# Nanobody variants against a bacterial CbbQ/NirQ/NorQ/GpvN family protein

The target is a bacterial CbbQ/NirQ/NorQ/GpvN family protein.

Target sequence: MTKEFATAFAQRWVESWNAHDLEKTLSFYSEDFIIETPMALLLYPQSGGTVVGKSEVSKYWAIGLKKNPHLRFELLDVLVGVNSLGIHLFNASSNKKSIELMCFNSDMKVHKSIAIYAE

Starting nanobody, numbered sequentially along the chain: EVQLVESGGGLVQAGGSLRLFCAASGFTLSDSANAWLRQAPGKRREWVALIRSSGSTYYAKSVKDRFTISRDNAKNTVSLQMNSLKPEDTAIYFCAKIEEVLGSVKTSWGQGTQVTVSS

Structure prediction before any mutation:
Amino acid sequence: MTKEFATAFAQRWVESWNAHDLEKTLSFYSEDFIIETPMALLLYPQSGGTVVGKSEVSKYWAIGLKKNPHLRFELLDVLVGVNSLGIHLFNASSNKKSIELMCFNSDMKVHKSIAIYAE
Amino acid sequence: EVQLVESGGGLVQAGGSLRLFCAASGFTLSDSANAWLRQAPGKRREWVALIRSSGSTYYAKSVKDRFTISRDNAKNTVSLQMNSLKPEDTAIYFCAKIEEVLGSVKTSWGQGTQVTVSS
Repeated sequence: MTKEFATAFAQRWVESWNAHDLEKTLSFYSEDFIIETPMALLLYPQSGGTVVGKSEVSKYWAIGLKKNPHLRFELLDVLVGVNSLGIHLFNASSNKKSIELMCFNSDMKVHKSIAIYAE
Repeated sequence: EVQLVESGGGLVQAGGSLRLFCAASGFTLSDSANAWLRQAPGKRREWVALIRSSGSTYYAKSVKDRFTISRDNAKNTVSLQMNSLKPEDTAIYFCAKIEEVLGSVKTSWGQGTQVTVSS
């Protein structure tokens, strides 16, 4: 993918999260997408840290936003792969960095993502 | 210094039982979520069981009704009782501390204890 596309995608993704707009955020993803995140072990423990599909992810993300109503990300950098990108984030509410690794399908929807948190 | 030290691993015949222990130092276990994860040779690390600070417990489908996670607050330990063991349960077992801080997560790990189940 191009750096132009990846940068624009990352900006829109961060904006949708900062608006706390779950419907808009889910629109970036395929119907059967998978997220892997240690946060889901804590907030959605029956997932085992891997949440599958828009229905289950919507429930998990709603819990996360309710628990953290002041959640706000700042975009630090975007790294580009063939059909993947990495979003380097700063969480202004926790004062901590994280990475969101995303893999795209042929329709340019995210079909798998991995959240990686700083210590 | 925060430390987690696992013990109680060993060799056991299929159908047998083992009890794993995780001793914590440098923090109070009841103030966080604690988990057991495992990693079999050539496989990914997978979640096994979790106990929340509230005492609520959760289990992976593969171990439900055979394994029991518990916490001893007086001894600052978390344990995993493993019954009806199968060769598929052979793995290195890790104790983990999981903390949520304002939409971010921090995970601390022990070094692991080997469990080997012979047929």

Every structure and binding outcome here comes from computed models of the complex, not from measurement.

## CDR3 and CDR2 side chains

Given Glu100Asp, the variant is expected to fall far short of the starting design in binding. In CDR3, Glu100 lies against target Met39, Leu42 and Lys67 and hydrogen-bonds to Asn68. Aspartate keeps the charge but is one carbon shorter, so reach probably matters, although the variant has no reliable pose to confirm this.

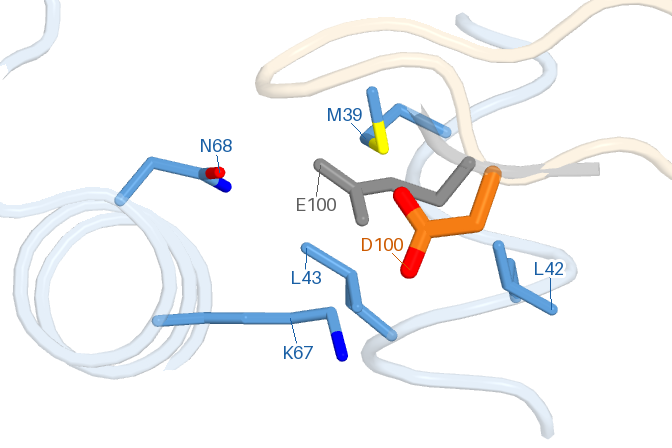
Glu100Asp laid onto the earlier pose, with the old side chain gray, the new one orange, and target residues including Met39, Lys67 and Asn68 blue. Here and below, any dashes link polar atoms that lie close in one sampled model; a bond that most other predictions lack is treated as absent in the text.

Our model estimates that Ser104Trp greatly diminishes binding. The CDR3 serine rests against target Lys96, while the tryptophan variant cannot be placed with confidence. Its double ring may be too large for the site.

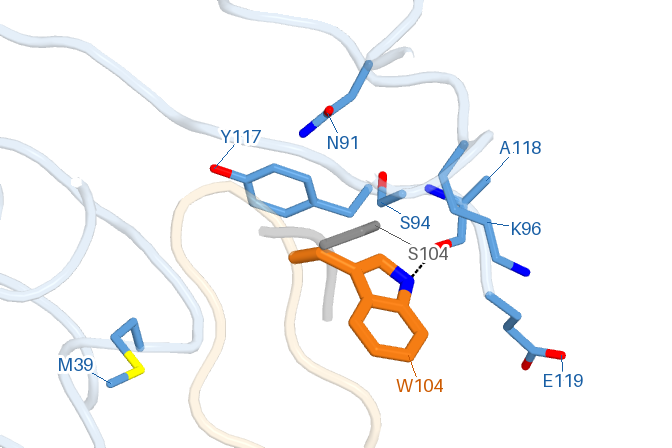
Ser104Trp near target Asn91, Lys96 and Tyr117.

With Tyr58Ile, predicted target engagement is reduced relative to the start. In CDR2, Tyr58 packs against Pro45 in a target helix. The new pose is uncertain, but aromatic rings often stack well on proline, and branched isoleucine offers no such flat face.

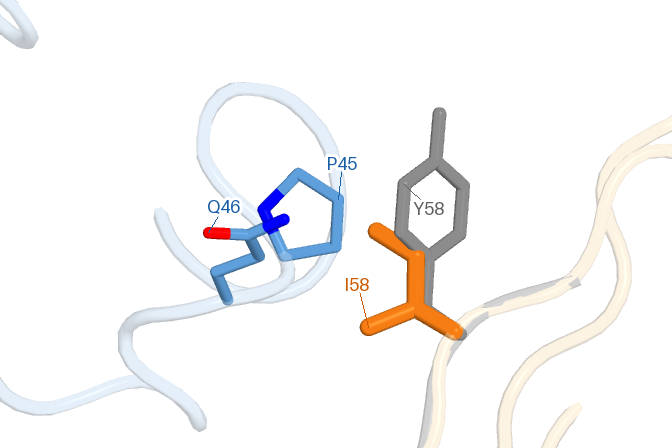
Tyr58Ile laid onto the earlier pose, beside target Pro45 and Gln46.

Once Ile98Arg + Thr107Val is in the sequence, predicted affinity is much lower. In CDR3, Ile98 meets target Leu41 and Thr107 grazes target Pro38; the variant has no dependable pose. A charge beside leucine is a plausible cost, but neither replacement is tested alone.

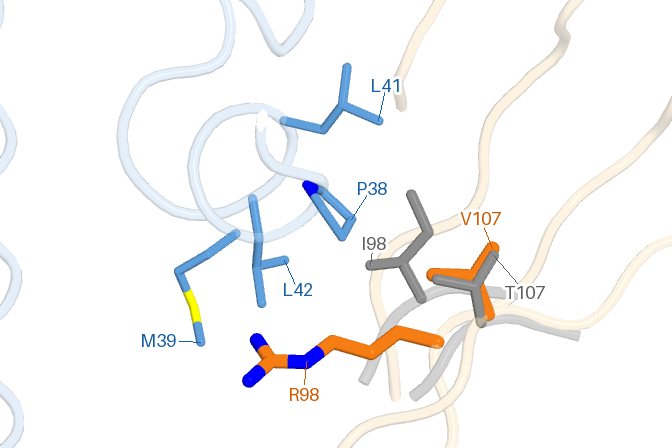
Ile98Arg + Thr107Val laid onto the earlier pose, near target Pro38, Leu41 and Leu42.

The computed effect of Glu100Met on binding is negative, though milder than that of aspartate. No clear pose emerges. Methionine may be long enough to retain some packing against target Met39 and Lys67, while lacking glutamate's carboxylate for the bond to Asn68.

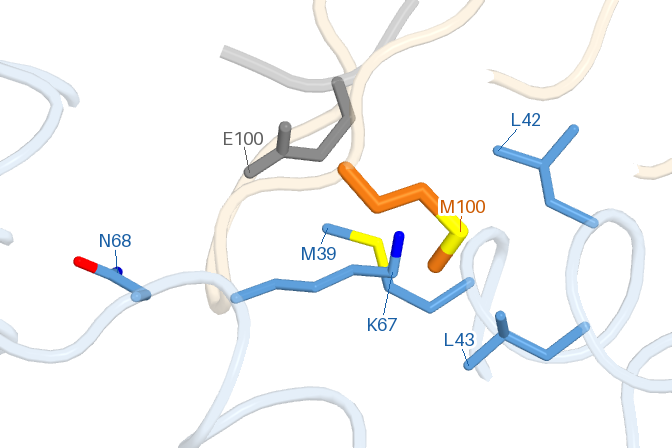
Glu100Met among target Met39, Leu42, Lys67 and Asn68.

Introduce Arg52Lys + Glu100Arg and the prediction is a steep decline in binding. In CDR2, Arg52 hydrogen-bonds to the backbone of target Leu42 and leans on Pro45. The new contacts are unresolved, but lysine might lose that bond, and Arg100 might repel target Lys67. The start remains the best design so far.

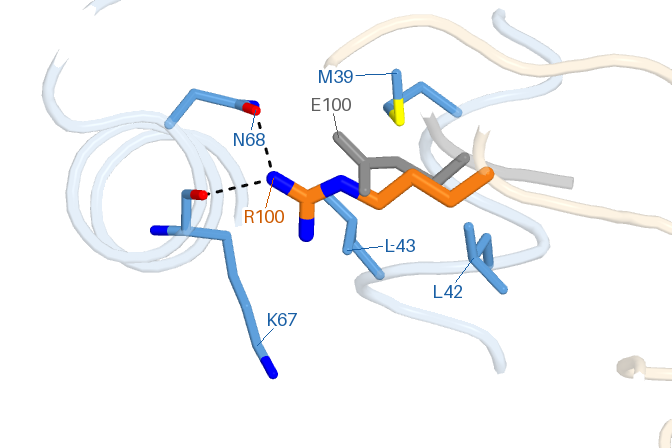
Glu100Arg near target Met39, Lys67 and Asn68.

## The target's helical patch around Leu41

Given Ala33Thr + Ile98Phe, the variant is expected to surpass the starting design in binding. Where Ile98 packs only against target Leu41, Phe98 spans Pro38, Leu41 and Leu42. In CDR1, Thr33 settles against target Leu42, which alanine only brushes. Elsewhere, binder Leu50 meets target Leu41, and binder Ser104 gains hydrogen bonds to target Asn91 and Ser94.

Fuller coverage of the hydrophobic patch probably helps, though the credit belongs to the pair. Both replacements are carried forward.

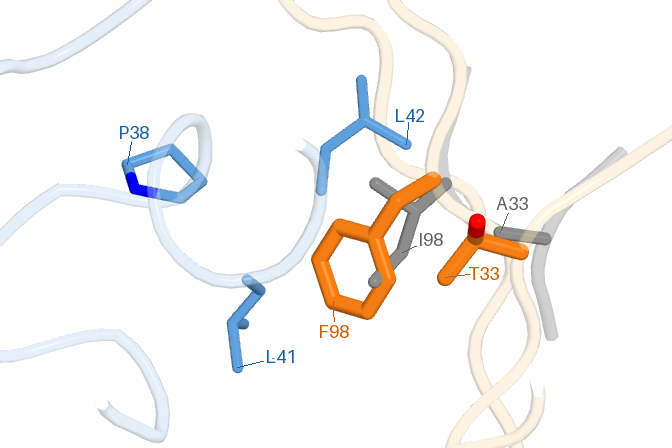
Ala33Thr + Ile98Phe with target Pro38, Leu41 and Leu42.

## The CDR3 tip

Our model estimates that Val101Leu + Leu102Gly leaves binding about level with the best design so far. Binder position 101 makes only glancing contact either way. Gly102 loses leucine's packing against target Ser93 and Ser94, but keeps the backbone hydrogen bond to Asn91 and adds one to Ser93. Binder Arg52 also slips off target Pro45. The backbone may matter more than the side chain at 102. The pair is not kept.

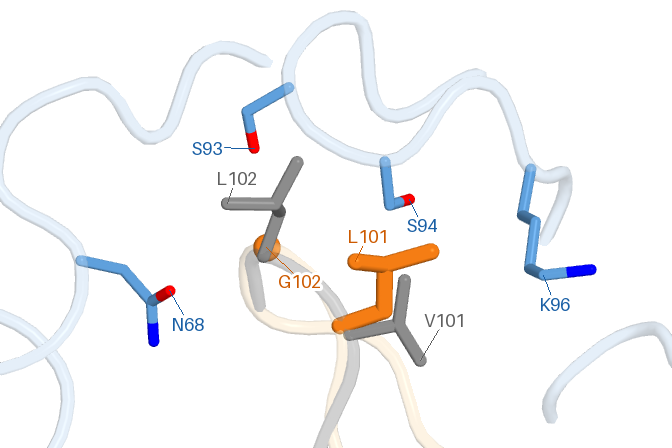
Val101Leu + Leu102Gly beside target Ser93, Ser94 and Lys96.

With Leu102Thr + Val105Tyr, modelled engagement is sharply reduced relative to the best design so far. Binder Val105 nestles among target Pro38, Met39 and Tyr117, where tyrosine may not fit. Without a trustworthy pose, a cost from Thr102 is also possible.

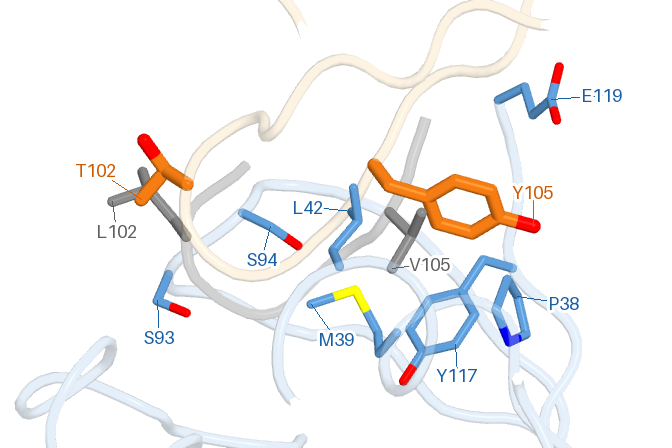
Leu102Thr + Val105Tyr with target Pro38, Met39, Ser93 and Tyr117.

Once Gly103Phe + Ser104Arg is in place, computed affinity is far lower. The binder's Gly103 backbone hydrogen-bonds to target Asn68, while Ser104 bonds to target Asn91 and Ser94 and touches Lys96 and Tyr117. The variant's placement is uncertain. Phenylalanine could distort a turn that needs glycine's flexibility, or arginine could be repelled by target Lys96.

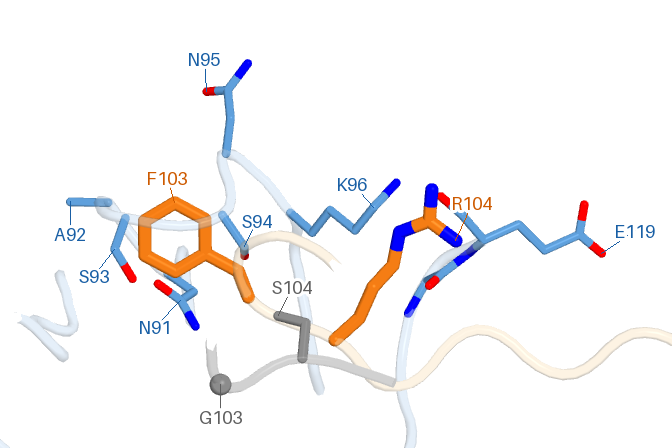
Gly103Phe + Ser104Arg laid onto the earlier pose, near target Asn91, Ser94 and Lys96.

The predicted effect of Leu102His + Val105Tyr is strongly negative. Neither Leu102's backbone bond to target Asn91 nor Val105's packing can be traced in the variant, which lacks a credible pose. Both pairs containing Tyr105 fare badly, which casts suspicion on it without isolating it.

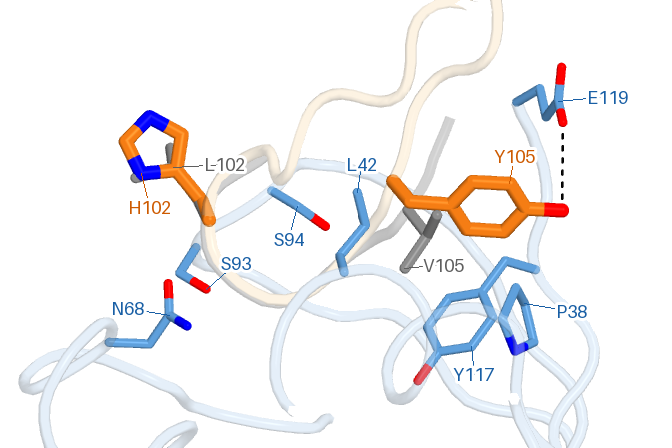
Leu102His + Val105Tyr with target Pro38, Ser93, Ser94 and Tyr117.

## The rim near target Pro45 and Pro38

Introduce Arg52Ser + Thr107Ser and the model returns an improvement in binding. Binder Arg52 rests on target Pro45, whereas Ser52 has no lasting partner. Binder position 107 trades a faint contact with target Pro38 for one with Glu119, and binder Thr33 loosens from target Leu42. These contacts do not explain the gain. Both serines join the best design so far.

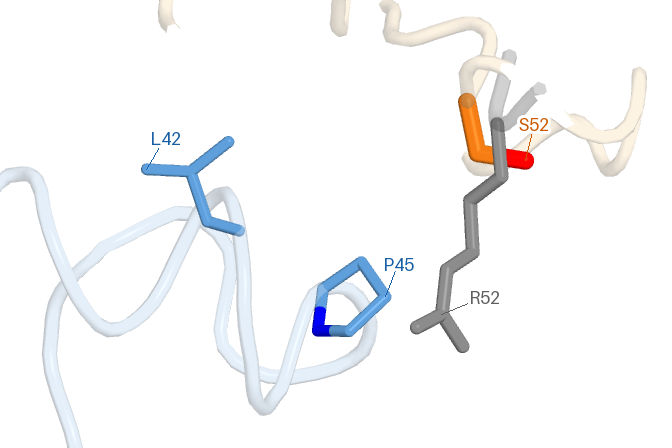
Arg52Ser beside target Leu42 and Pro45.

## CDR3 between target Lys67 and Tyr117

Given Thr33Val + Glu100Trp, the variant is expected to bind far more weakly than the best design so far. Binder Thr33 only skims target Leu41 and Leu42, while Glu100 still packs against target Met39 and Lys67 and bonds to Asn68. No convincing pose results. Exchanging that carboxylate for a bulky ring is the likelier cause, though valine may contribute.

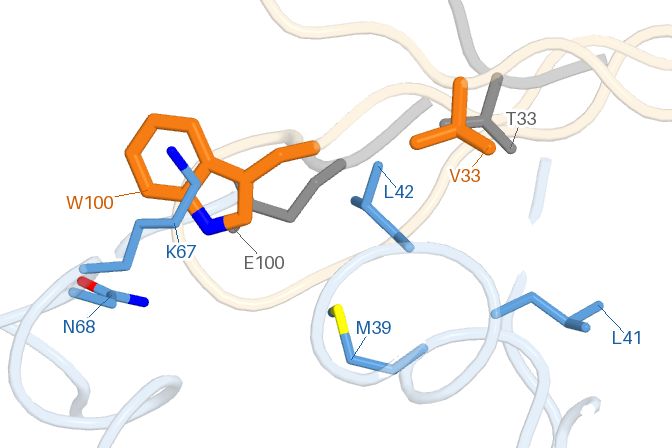
Thr33Val + Glu100Trp with target Met39, Leu42, Lys67 and Asn68.

Our model estimates that Leu102Phe + Ser104Lys severely weakens binding. The new contacts cannot be assigned. Lysine may forfeit serine's hydrogen bonds to target Asn91 and Ser94 while bringing a like charge toward Lys96, and phenylalanine may crowd the target loop at Ser93.

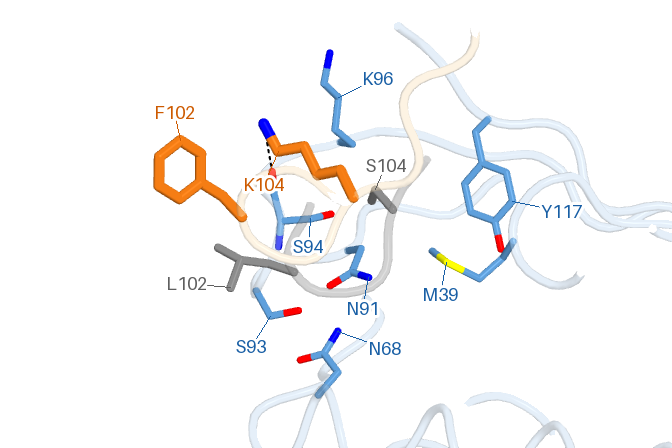
Leu102Phe + Ser104Lys near target Asn91, Ser93, Ser94 and Lys96.

With Ser104His, predicted engagement is improved relative to the best design so far. Histidine gives up serine's bonds to target Asn91 and Ser94 but keeps the packing against Lys96 and Tyr117. It also reaches target Ala118, touching it and hydrogen-bonding to its backbone, while binder Gly103 gains a backbone bond to target Asn91.

A compact, polar, mostly uncharged ring seems to suit this site, where tryptophan may be too big and lysine or arginine too positive. His104 is carried forward.

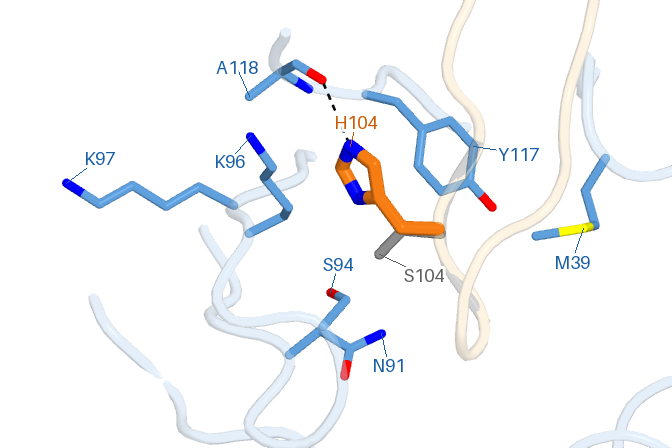
Ser104His with target Asn91, Lys96, Tyr117 and Ala118.

Once Glu100Leu + Val105Phe is in the sequence, expected affinity is much lower. Leu100 still packs against target Met39 and Lys67, but loses the salt bridge that glutamate now makes with Lys67 and the hydrogen bond to Asn68. Phe105 meets the same target residues as valine: Pro38, Met39, Leu42 and Tyr117.

Elsewhere, binder Arg44 loses its salt bridge to target Glu36, Phe98 leaves target Pro38, and His104 shifts its packing from target Ala118 to Ser94, although Tyr58 gains target Gln46. Lost polar bonds and a larger ring nudging the binder aside could both contribute. Neither replacement is kept.

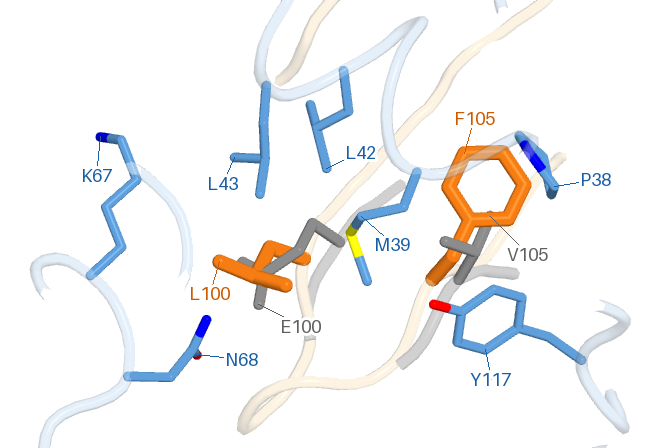
Glu100Leu + Val105Phe with target Pro38, Met39, Lys67, Asn68 and Tyr117.

## The whole interface

The best design overall carries Ala33Thr + Arg52Ser + Ile98Phe + Ser104His + Thr107Ser. It is predicted to bind far better than the start, with moderate confidence in the modelled interface.

Final sequence: EVQLVESGGGLVQAGGSLRLFCAASGFTLSDSTNAWLRQAPGKRREWVALISSSGSTYYAKSVKDRFTISRDNAKNTVSLQMNSLKPEDTAIYFCAKFEEVLGHVKSSWGQGTQVTVSS

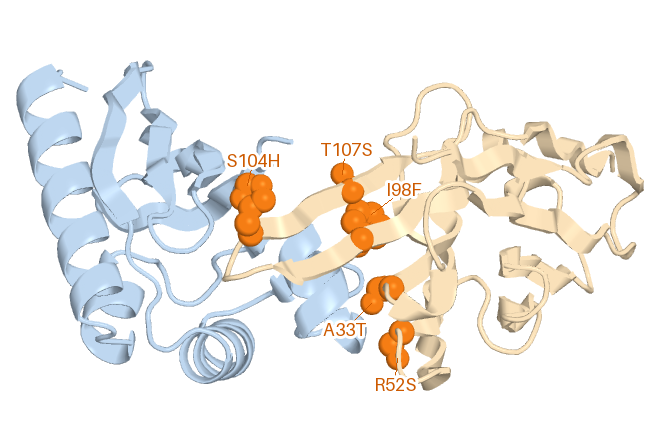
The final complex, with the target pale blue, the binder pale orange and the side chains that differ from the start as orange spheres.

The predictions favor an interface carried mainly by CDR3. On the target's hydrophobic helical patch, they favor phenylalanine at binder position 98, introduced together with Thr33, and compact valine at 105. Position 100 appears to need both glutamate's length and its carboxylate to engage target Lys67 and Asn68. Binder positions 102 and 103 supply backbone hydrogen bonds, and histidine at 104 adds a bond to the target backbone at Ala118.

Outside CDR3, tyrosine is preferred to isoleucine at binder position 58, against target Pro45, while Arg52 is dispensable when it and Thr107 both become serine. Framework Arg44 and Trp47 provide a salt bridge and packing, though no variant tests them.

The predictions disfavor a shorter or nonpolar side chain at binder position 100 and tryptophan at 104. With less certainty, because the evidence comes from paired replacements, they also argue against positive charge at 98, 100 or 104 and large aromatic rings at 100, 103 or 105.